User: The target is a DUF3768 domain-containing protein from Alphaproteobacteria.

Target sequence: MTDATTDMLQRIRLHLARSKDFPDGSARHGYEFVAPLDATGHIAVEAWKDLRERCTVTRFWGSDVPEQGRLLHRAGGADGASWVFDYEEGQSDDDETGYRFGDHAFVPGEYVSLRDEDGVMHTFVVFTVQPAA

Starting minibinder: RLRTAEEIAARLRELFRNGSPIEQEGAERMIAGIPDLEKYLTEEEREKLLKGMQSDDPQERLMYFISARNVARARKAAQ

A model of the two together, with the target as the first chain:
Amino acid sequence: MTDATTDMLQRIRLHLARSKDFPDGSARHGYEFVAPLDATGHIAVEAWKDLRERCTVTRFWGSDVPEQGRLLHRAGGADGASWVFDYEEGQSDDDETGYRFGDHAFVPGEYVSLRDEDGVMHTFVVFTVQPAA
Amino acid sequence: RLRTAEEIAARLRELFRNGSPIEQEGAERMIAGIPDLEKYLTEEEREKLLKGMQSDDPQERLMYFISARNVARARKAAQ
């Protein structure tokens, strides 16, 4: 079962979308994370339960030192469960929340949003989705 | 212009030619939006997009396309 489930792992690269401060977006601001995706591009929570140690996150933010973390699933309700980027170097709650990640297809060209630790929403474009296994 | 649209579509398909089914779906969704680029972009903006789509860097090609799409979508929504 793990080998077939491992084939679901994708490396997903997100780039900061067009905004006031970044009129053309930014390839230097974003995330690269690993998650199991089903055939429609949605995160497969049951596969994640088996593969959570493989579901890593790197946050790259301009010239800042990249941060490393994990993709976690926190139960909140039937359709309101949260996907969170939990960073190893934050000792307080530095988590960032994937806004409605459970409802989004991670397909290149689509947009997703994250809420940072201060509650500010940032929008990103799915840039690439490539096999991680 | 048909040649312009065909070139943009070809560059998007090339970008994801060896991609997964998810990546190929992404390319087709982007291609379906090309008519809005022709409708809602100025000639200068379309020229900038075409120039960016000729870049040797695949990331740059995708960034130029997405940037142009954002402008077109904003103008379409404002009608």

Every structure here is computed, and each verdict on binding is a prediction from the modelled interface, not a measurement. What does the binder edit Ile22Ala do?

Advisor: It makes the design far less likely to bind, by the model. In the parent, Ile22 on helix 2 nestles against the target's Leu37, Gly41, Val107 and Val129. With alanine, the model cannot place the binder reliably, probably because a lone methyl leaves this hydrophobic patch underfilled. The starting design remains the parent.

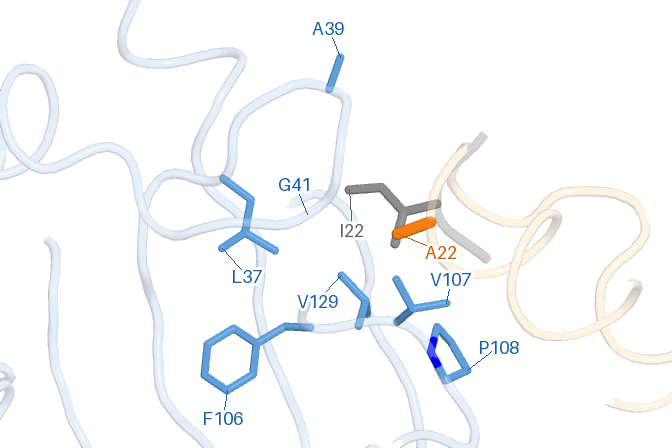
Ile22Ala is overlaid on the parent's pose, with the old side chain gray, the new one orange, and target residues including Leu37, Val107 and Val129 blue. Here and below, any dashes link polar atoms that lie close in one sampled model; the text counts only contacts that most of the models share.

User: What about Arg29Ser?

Advisor: The model rates this variant less likely to bind. Arg29, further along helix 2, forms a salt bridge with the target's Glu110. Serine is short and uncharged, so losing that reach and charge may be why the binder's position becomes uncertain. Arginine stays.

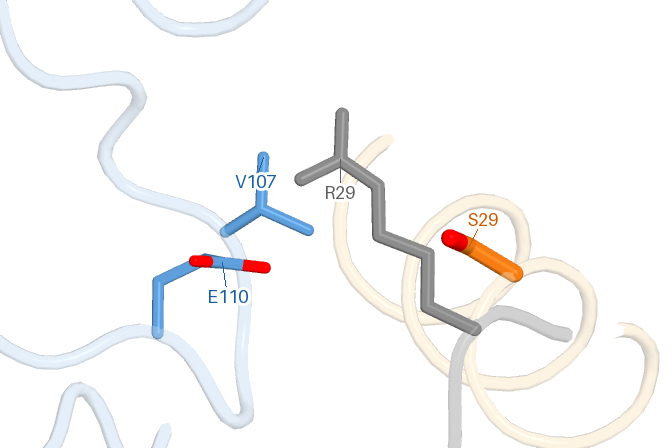
Arg29Ser is shown with target Val107 and Glu110.

User: How does Glu23Val fare?

Advisor: Binding is predicted to be far less likely, and the edit is dropped. Glu23 on helix 2 lies against the target's Pro108 and Val129. Valine might seem suited to those nonpolar neighbours, but no dependable complex emerges. It is shorter and branches near the backbone, which may cost both reach and helix stability.

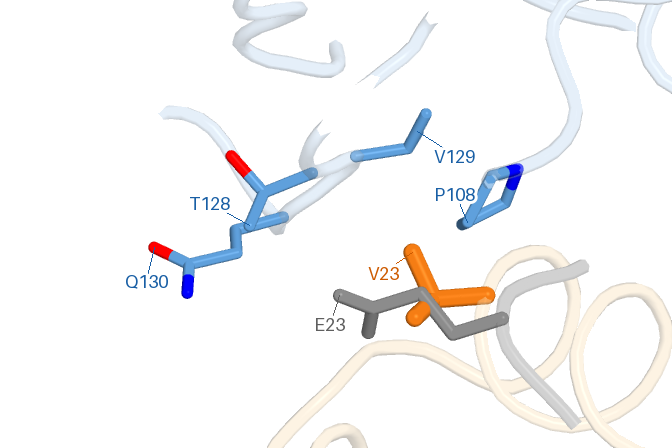
Glu23Val appears beside target Pro108, Thr128 and Val129.

User: And Gly26Ile?

Advisor: This variant is far less likely to bind, by the model. Gly26 on helix 2 only grazes the target's Val107 and Pro108, and with isoleucine the binder has no clear placement. Glycine, which is retained, may allow a close approach that a bulky side chain blocks.

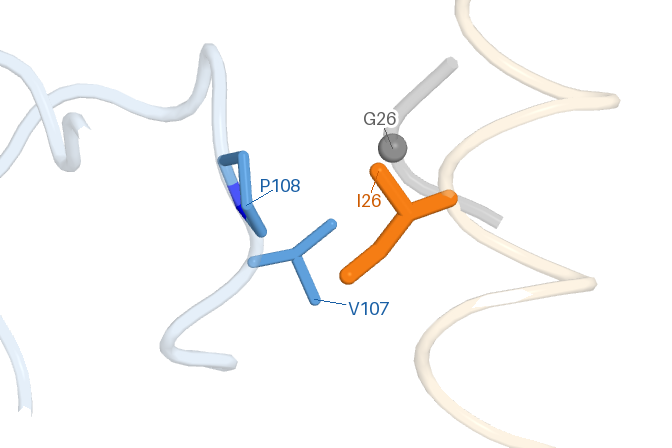
Gly26Ile is drawn with target Val107 and Pro108.

User: What happens with Glu23Thr?

Advisor: The predicted chance of binding falls sharply, so the parent stands. Glutamate's contacts with target Pro108 and Val129 give way to an uncertain arrangement. Threonine resembles valine in shape but carries a hydroxyl, suggesting that polarity on a short, branched side chain is not enough.

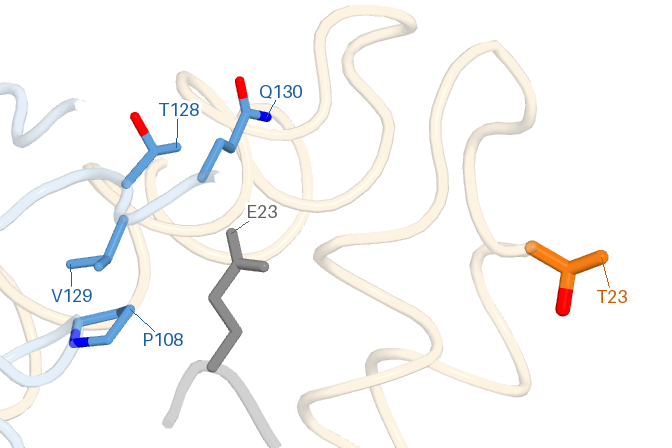
Glu23Thr is laid onto the parent's pose near target Pro108 and Val129.

User: What does Ile22Gln do?

Advisor: By the model, it leaves the design much less likely to bind, and it is set aside. No convincing fit replaces isoleucine's packing around target Leu37 and Val129. Glutamine has more bulk than alanine, but its amide is probably costly to bury among nonpolar groups.

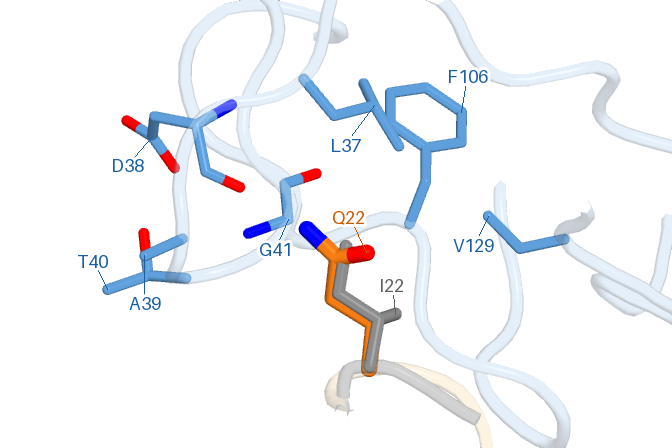
Ile22Gln is overlaid on the parent's pose beside target Leu37, Gly41 and Val129.

User: How about Glu23Trp?

Advisor: The model finds binding far less likely. Tryptophan offers plenty of surface for the target's Pro108 and Val129, yet the binder finds no settled position. Its rigid rings may not fit where the flexible glutamate lies. The parent is unchanged.

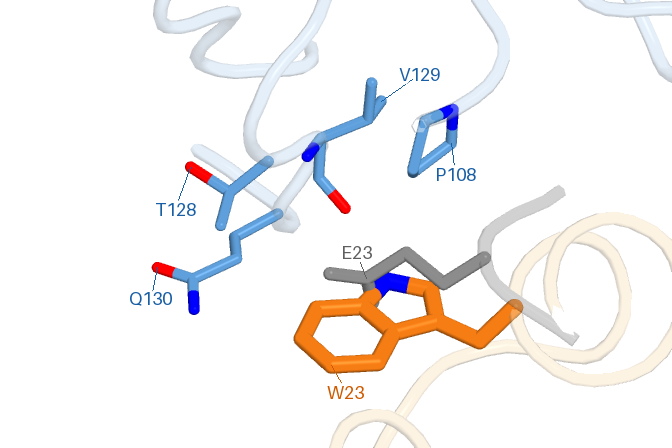
Glu23Trp is superimposed on the parent's pose near target Pro108, Thr128 and Val129.

User: What comes of Phe16Gln?

Advisor: This variant is much less likely to bind in the model and is not kept. Phe16 on helix 1 rests on the target's Pro108, and aromatic rings often pair well with proline. Glutamine lacks that broad nonpolar face, which may explain why the complex is no longer reliably predicted.

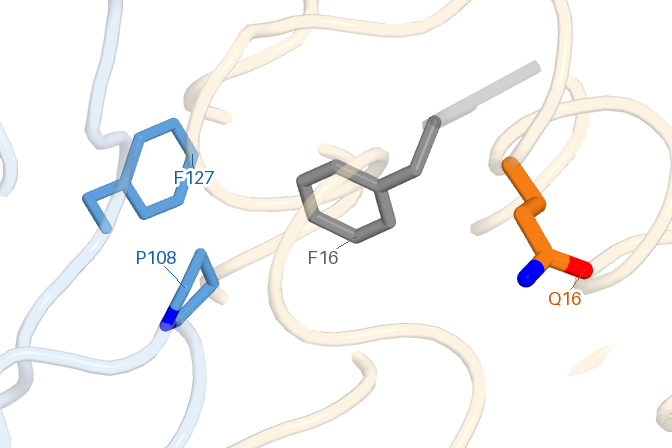
Phe16Gln is laid onto the parent's pose with target Pro108 and Phe127.

User: And Glu23Met?

Advisor: It is less likely to bind, by the model, though the drop is milder than with valine, threonine or tryptophan. Methionine's flexible, unbranched chain may partly mimic glutamate against target Pro108 and Val129, but it has no carboxylate. The binder's placement is still doubtful, and glutamate stays.

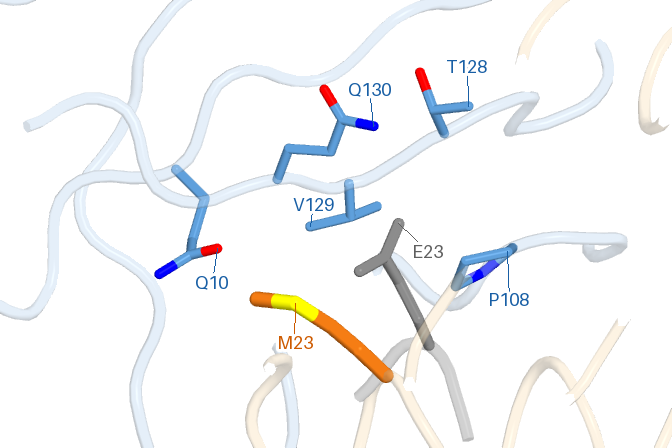
Glu23Met appears with target Gln10, Pro108 and Val129.

User: What does Val71Ala change?

Advisor: The variant is predicted to be about as likely to bind as the parent, and is not adopted. Val71 on helix 4 just brushes the target's Arg18, while alanine makes no consistent contact. The binder's Arg29 also picks up target Val107. Position 71 seems peripheral to the interface.

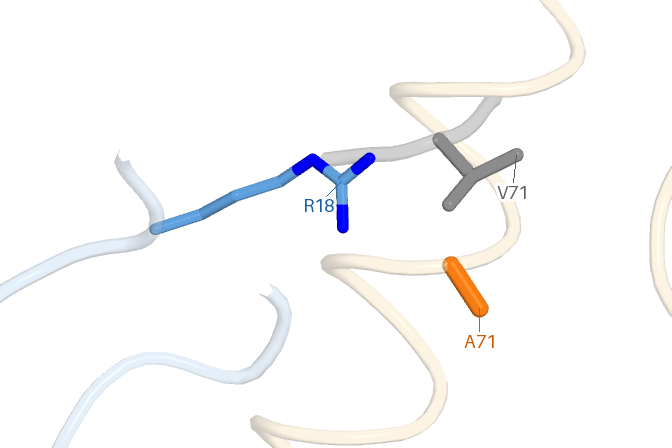
Val71Ala is shown near target Arg18.

User: How does Ile22Leu fare?

Advisor: It is far more likely to bind, by the model, and becomes the new parent. Leucine keeps the contacts with target Leu37, Gly41, Val107 and Val129, and also reaches Gln10. It matches isoleucine in size but branches one carbon further out, which generally suits a helix and may fit this patch better.

Elsewhere, the binder's Ser20 gains a hydrogen bond to the backbone of target Val129, Glu23 meets target Thr128, and Arg29 meets target Val107. The binder's Met63 and Asn70 lose their packing against target Phe127 and Arg18, respectively. The benefit may therefore involve a small resettling of the whole interface.

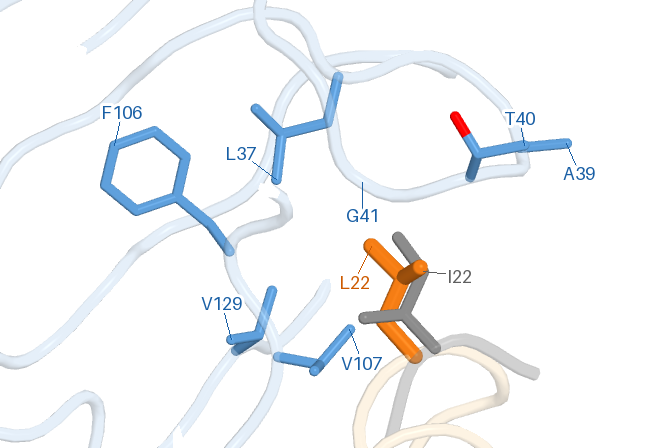
Ile22Leu is drawn among target Leu37, Gly41, Val107 and Val129.

User: What about Ile66Val?

Advisor: The model rates it more likely to bind, so the parent now carries both Leu22 and Val66. On helix 4, valine preserves isoleucine's contacts with target Gly109, Tyr111 and Val125, and its backbone gains a hydrogen bond to Tyr111. The binder's Leu62 also reaches target Val125. Trimming one carbon may let the helix sit closer to these strands.

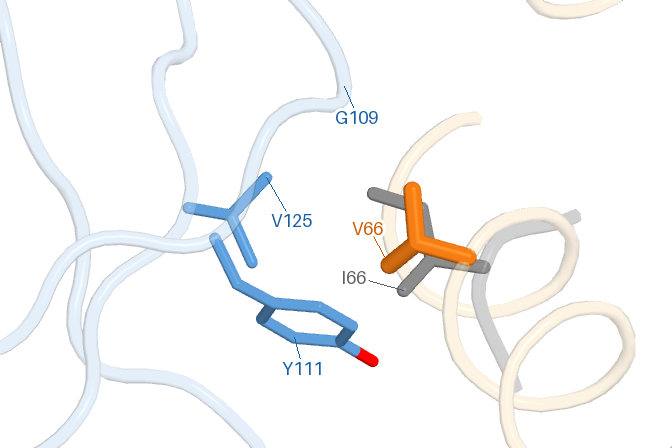
Ile66Val is shown against target Gly109, Tyr111 and Val125.

User: What does Gly26Ile do in this parent?

Advisor: Binding again becomes far less likely in the model, and glycine stays. Its glancing contact with target Val107 and Pro108 gives way to a poorly defined complex. The same result in two backgrounds supports the idea that space here is tight.

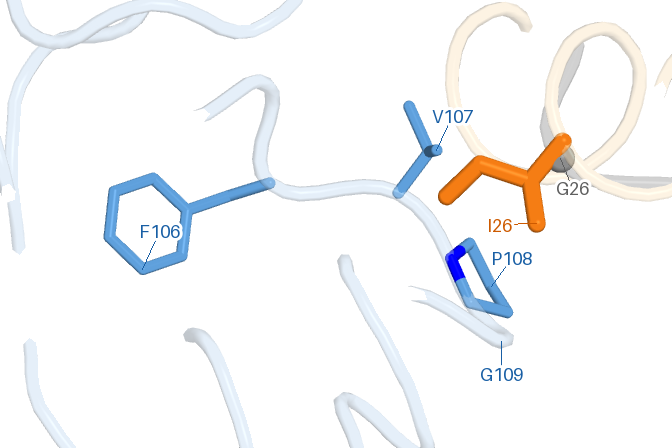
Gly26Ile is overlaid on the parent's pose beside target Val107 and Pro108.

User: And Glu23Phe?

Advisor: By the model, this variant is far less likely to bind, so it is discarded. In the current parent, Glu23 touches target Pro108, Thr128 and Val129 and hydrogen-bonds to the Val129 backbone. Phenylalanine keeps the packing but loses the hydrogen bond, while the binder's Leu22 loses contact with target Gln10 and Val107. These losses apparently outweigh a regained salt bridge between binder Arg29 and target Glu110.

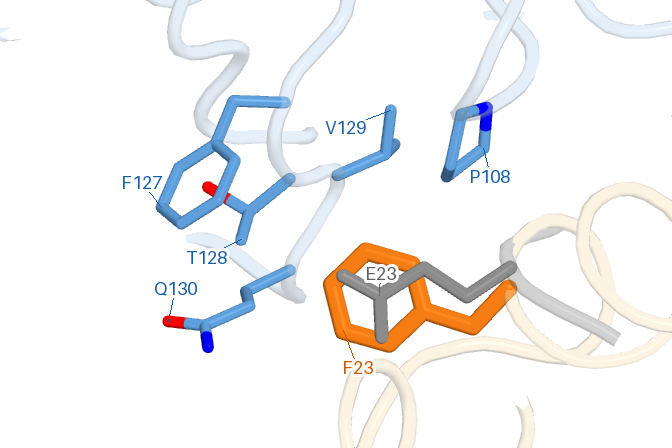
Glu23Phe appears beside target Pro108, Thr128 and Val129.

User: What happens with Tyr64Arg?

Advisor: The predicted likelihood of binding is essentially unchanged, and the parent is retained. Tyr64 on helix 4 skims the target's Arg18, whereas arginine skims its Asp24. The opposite charges form no salt bridge in the model, and both contacts are probably too slight to matter.

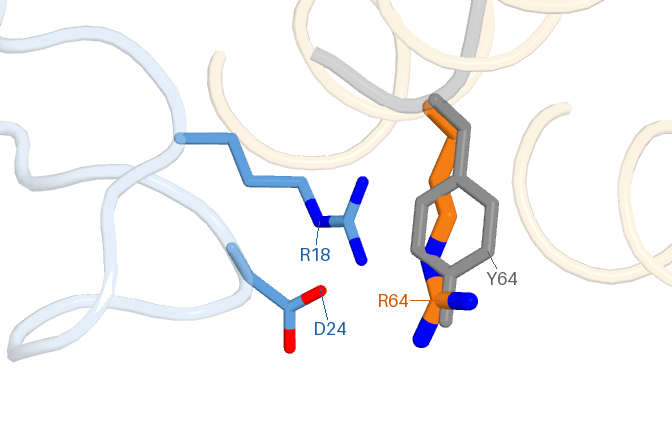
Tyr64Arg is drawn with target Arg18 and Asp24.

User: How about Arg69Tyr?

Advisor: The model makes this variant far less likely to bind. Arg69 on helix 4 donates a hydrogen bond to the backbone of target Gly109. With tyrosine, the binder docks differently and the new side chain only brushes target Glu110. Arginine, which stays, may help fix the binder's orientation.

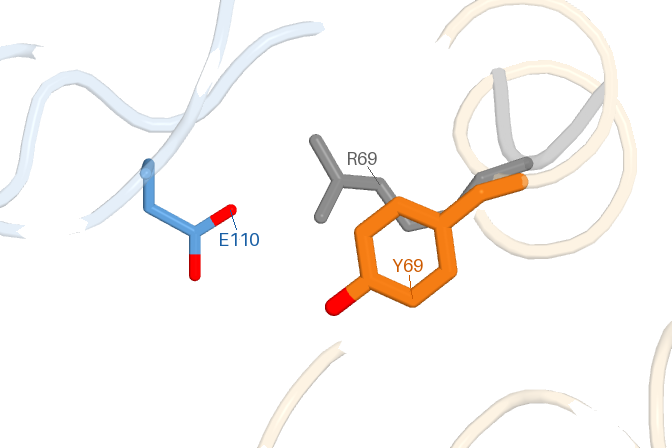
Arg69Tyr is shown near target Glu110, with the parent laid onto the variant's pose.

User: What does Glu23Gly do?

Advisor: Predicted binding becomes far less likely, and the edit is dropped. Glycine removes the side chain that lies along target Pro108, Thr128 and Val129 and bonds to the Val129 backbone, and no trustworthy placement remains. Its flexibility may also loosen helix 2.

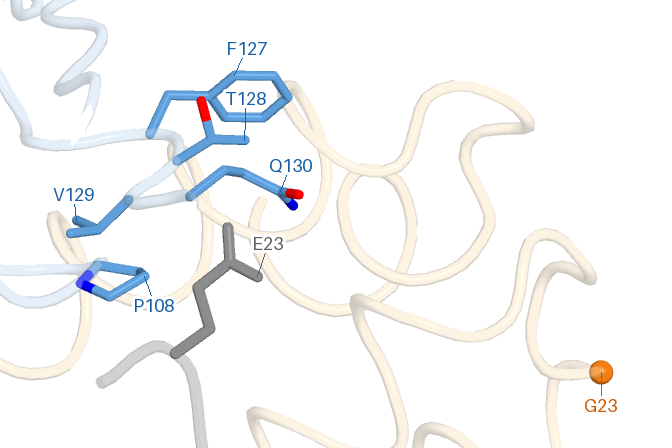
Glu23Gly is superimposed on the parent's pose near target Pro108, Thr128 and Val129.

User: Which design is best overall, and what does this target want from a binder?

Advisor: The best carries Ile22Leu and Ile66Val and is far more likely to bind than the starting design, by the model.

Final sequence: RLRTAEEIAARLRELFRNGSPLEQEGAERMIAGIPDLEKYLTEEEREKLLKGMQSDDPQERLMYFVSARNVARARKAAQ

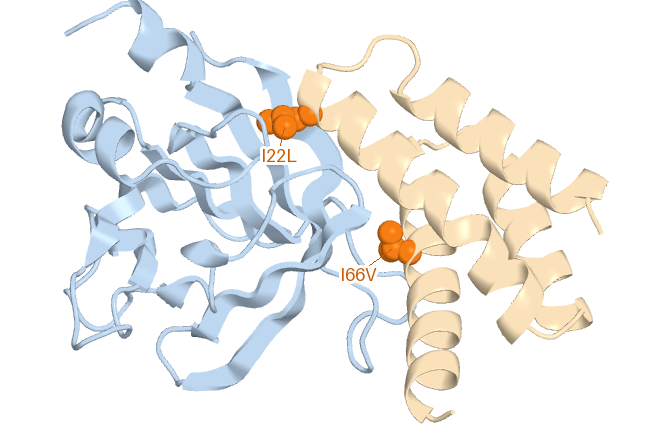
The final complex shows the target in pale blue and the binder in pale orange, with the Ile22Leu and Ile66Val side chains as orange spheres.

The predictions favor closely fitted nonpolar side chains supported by hydrogen bonds to the target's backbone. On helix 2, that means leucine at 22 for the patch around target Leu37, Val107 and Val129, and glutamate at 23, which combines packing with a hydrogen bond and outperforms every replacement tried. Near target Pro108, they favor an aromatic ring at binder position 16 and glycine at 26. Arginine beats serine at 29, although it ends up against target Val107 without its original salt bridge.

On helix 4, they favor compact valine at 66 against target Tyr111 and Val125, and arginine at 69 to reach the backbone of target Gly109. The binder's Met30, Gln59, Leu62 and Met63 also line the confidently modelled interface, but no edit tests them. Positions 64 and 71 each tolerate the one change tried.

The predictions argue against a small or polar residue at 22, replacing Glu23, adding bulk at 26, and giving up Phe16's ring or Arg69's hydrogen bond.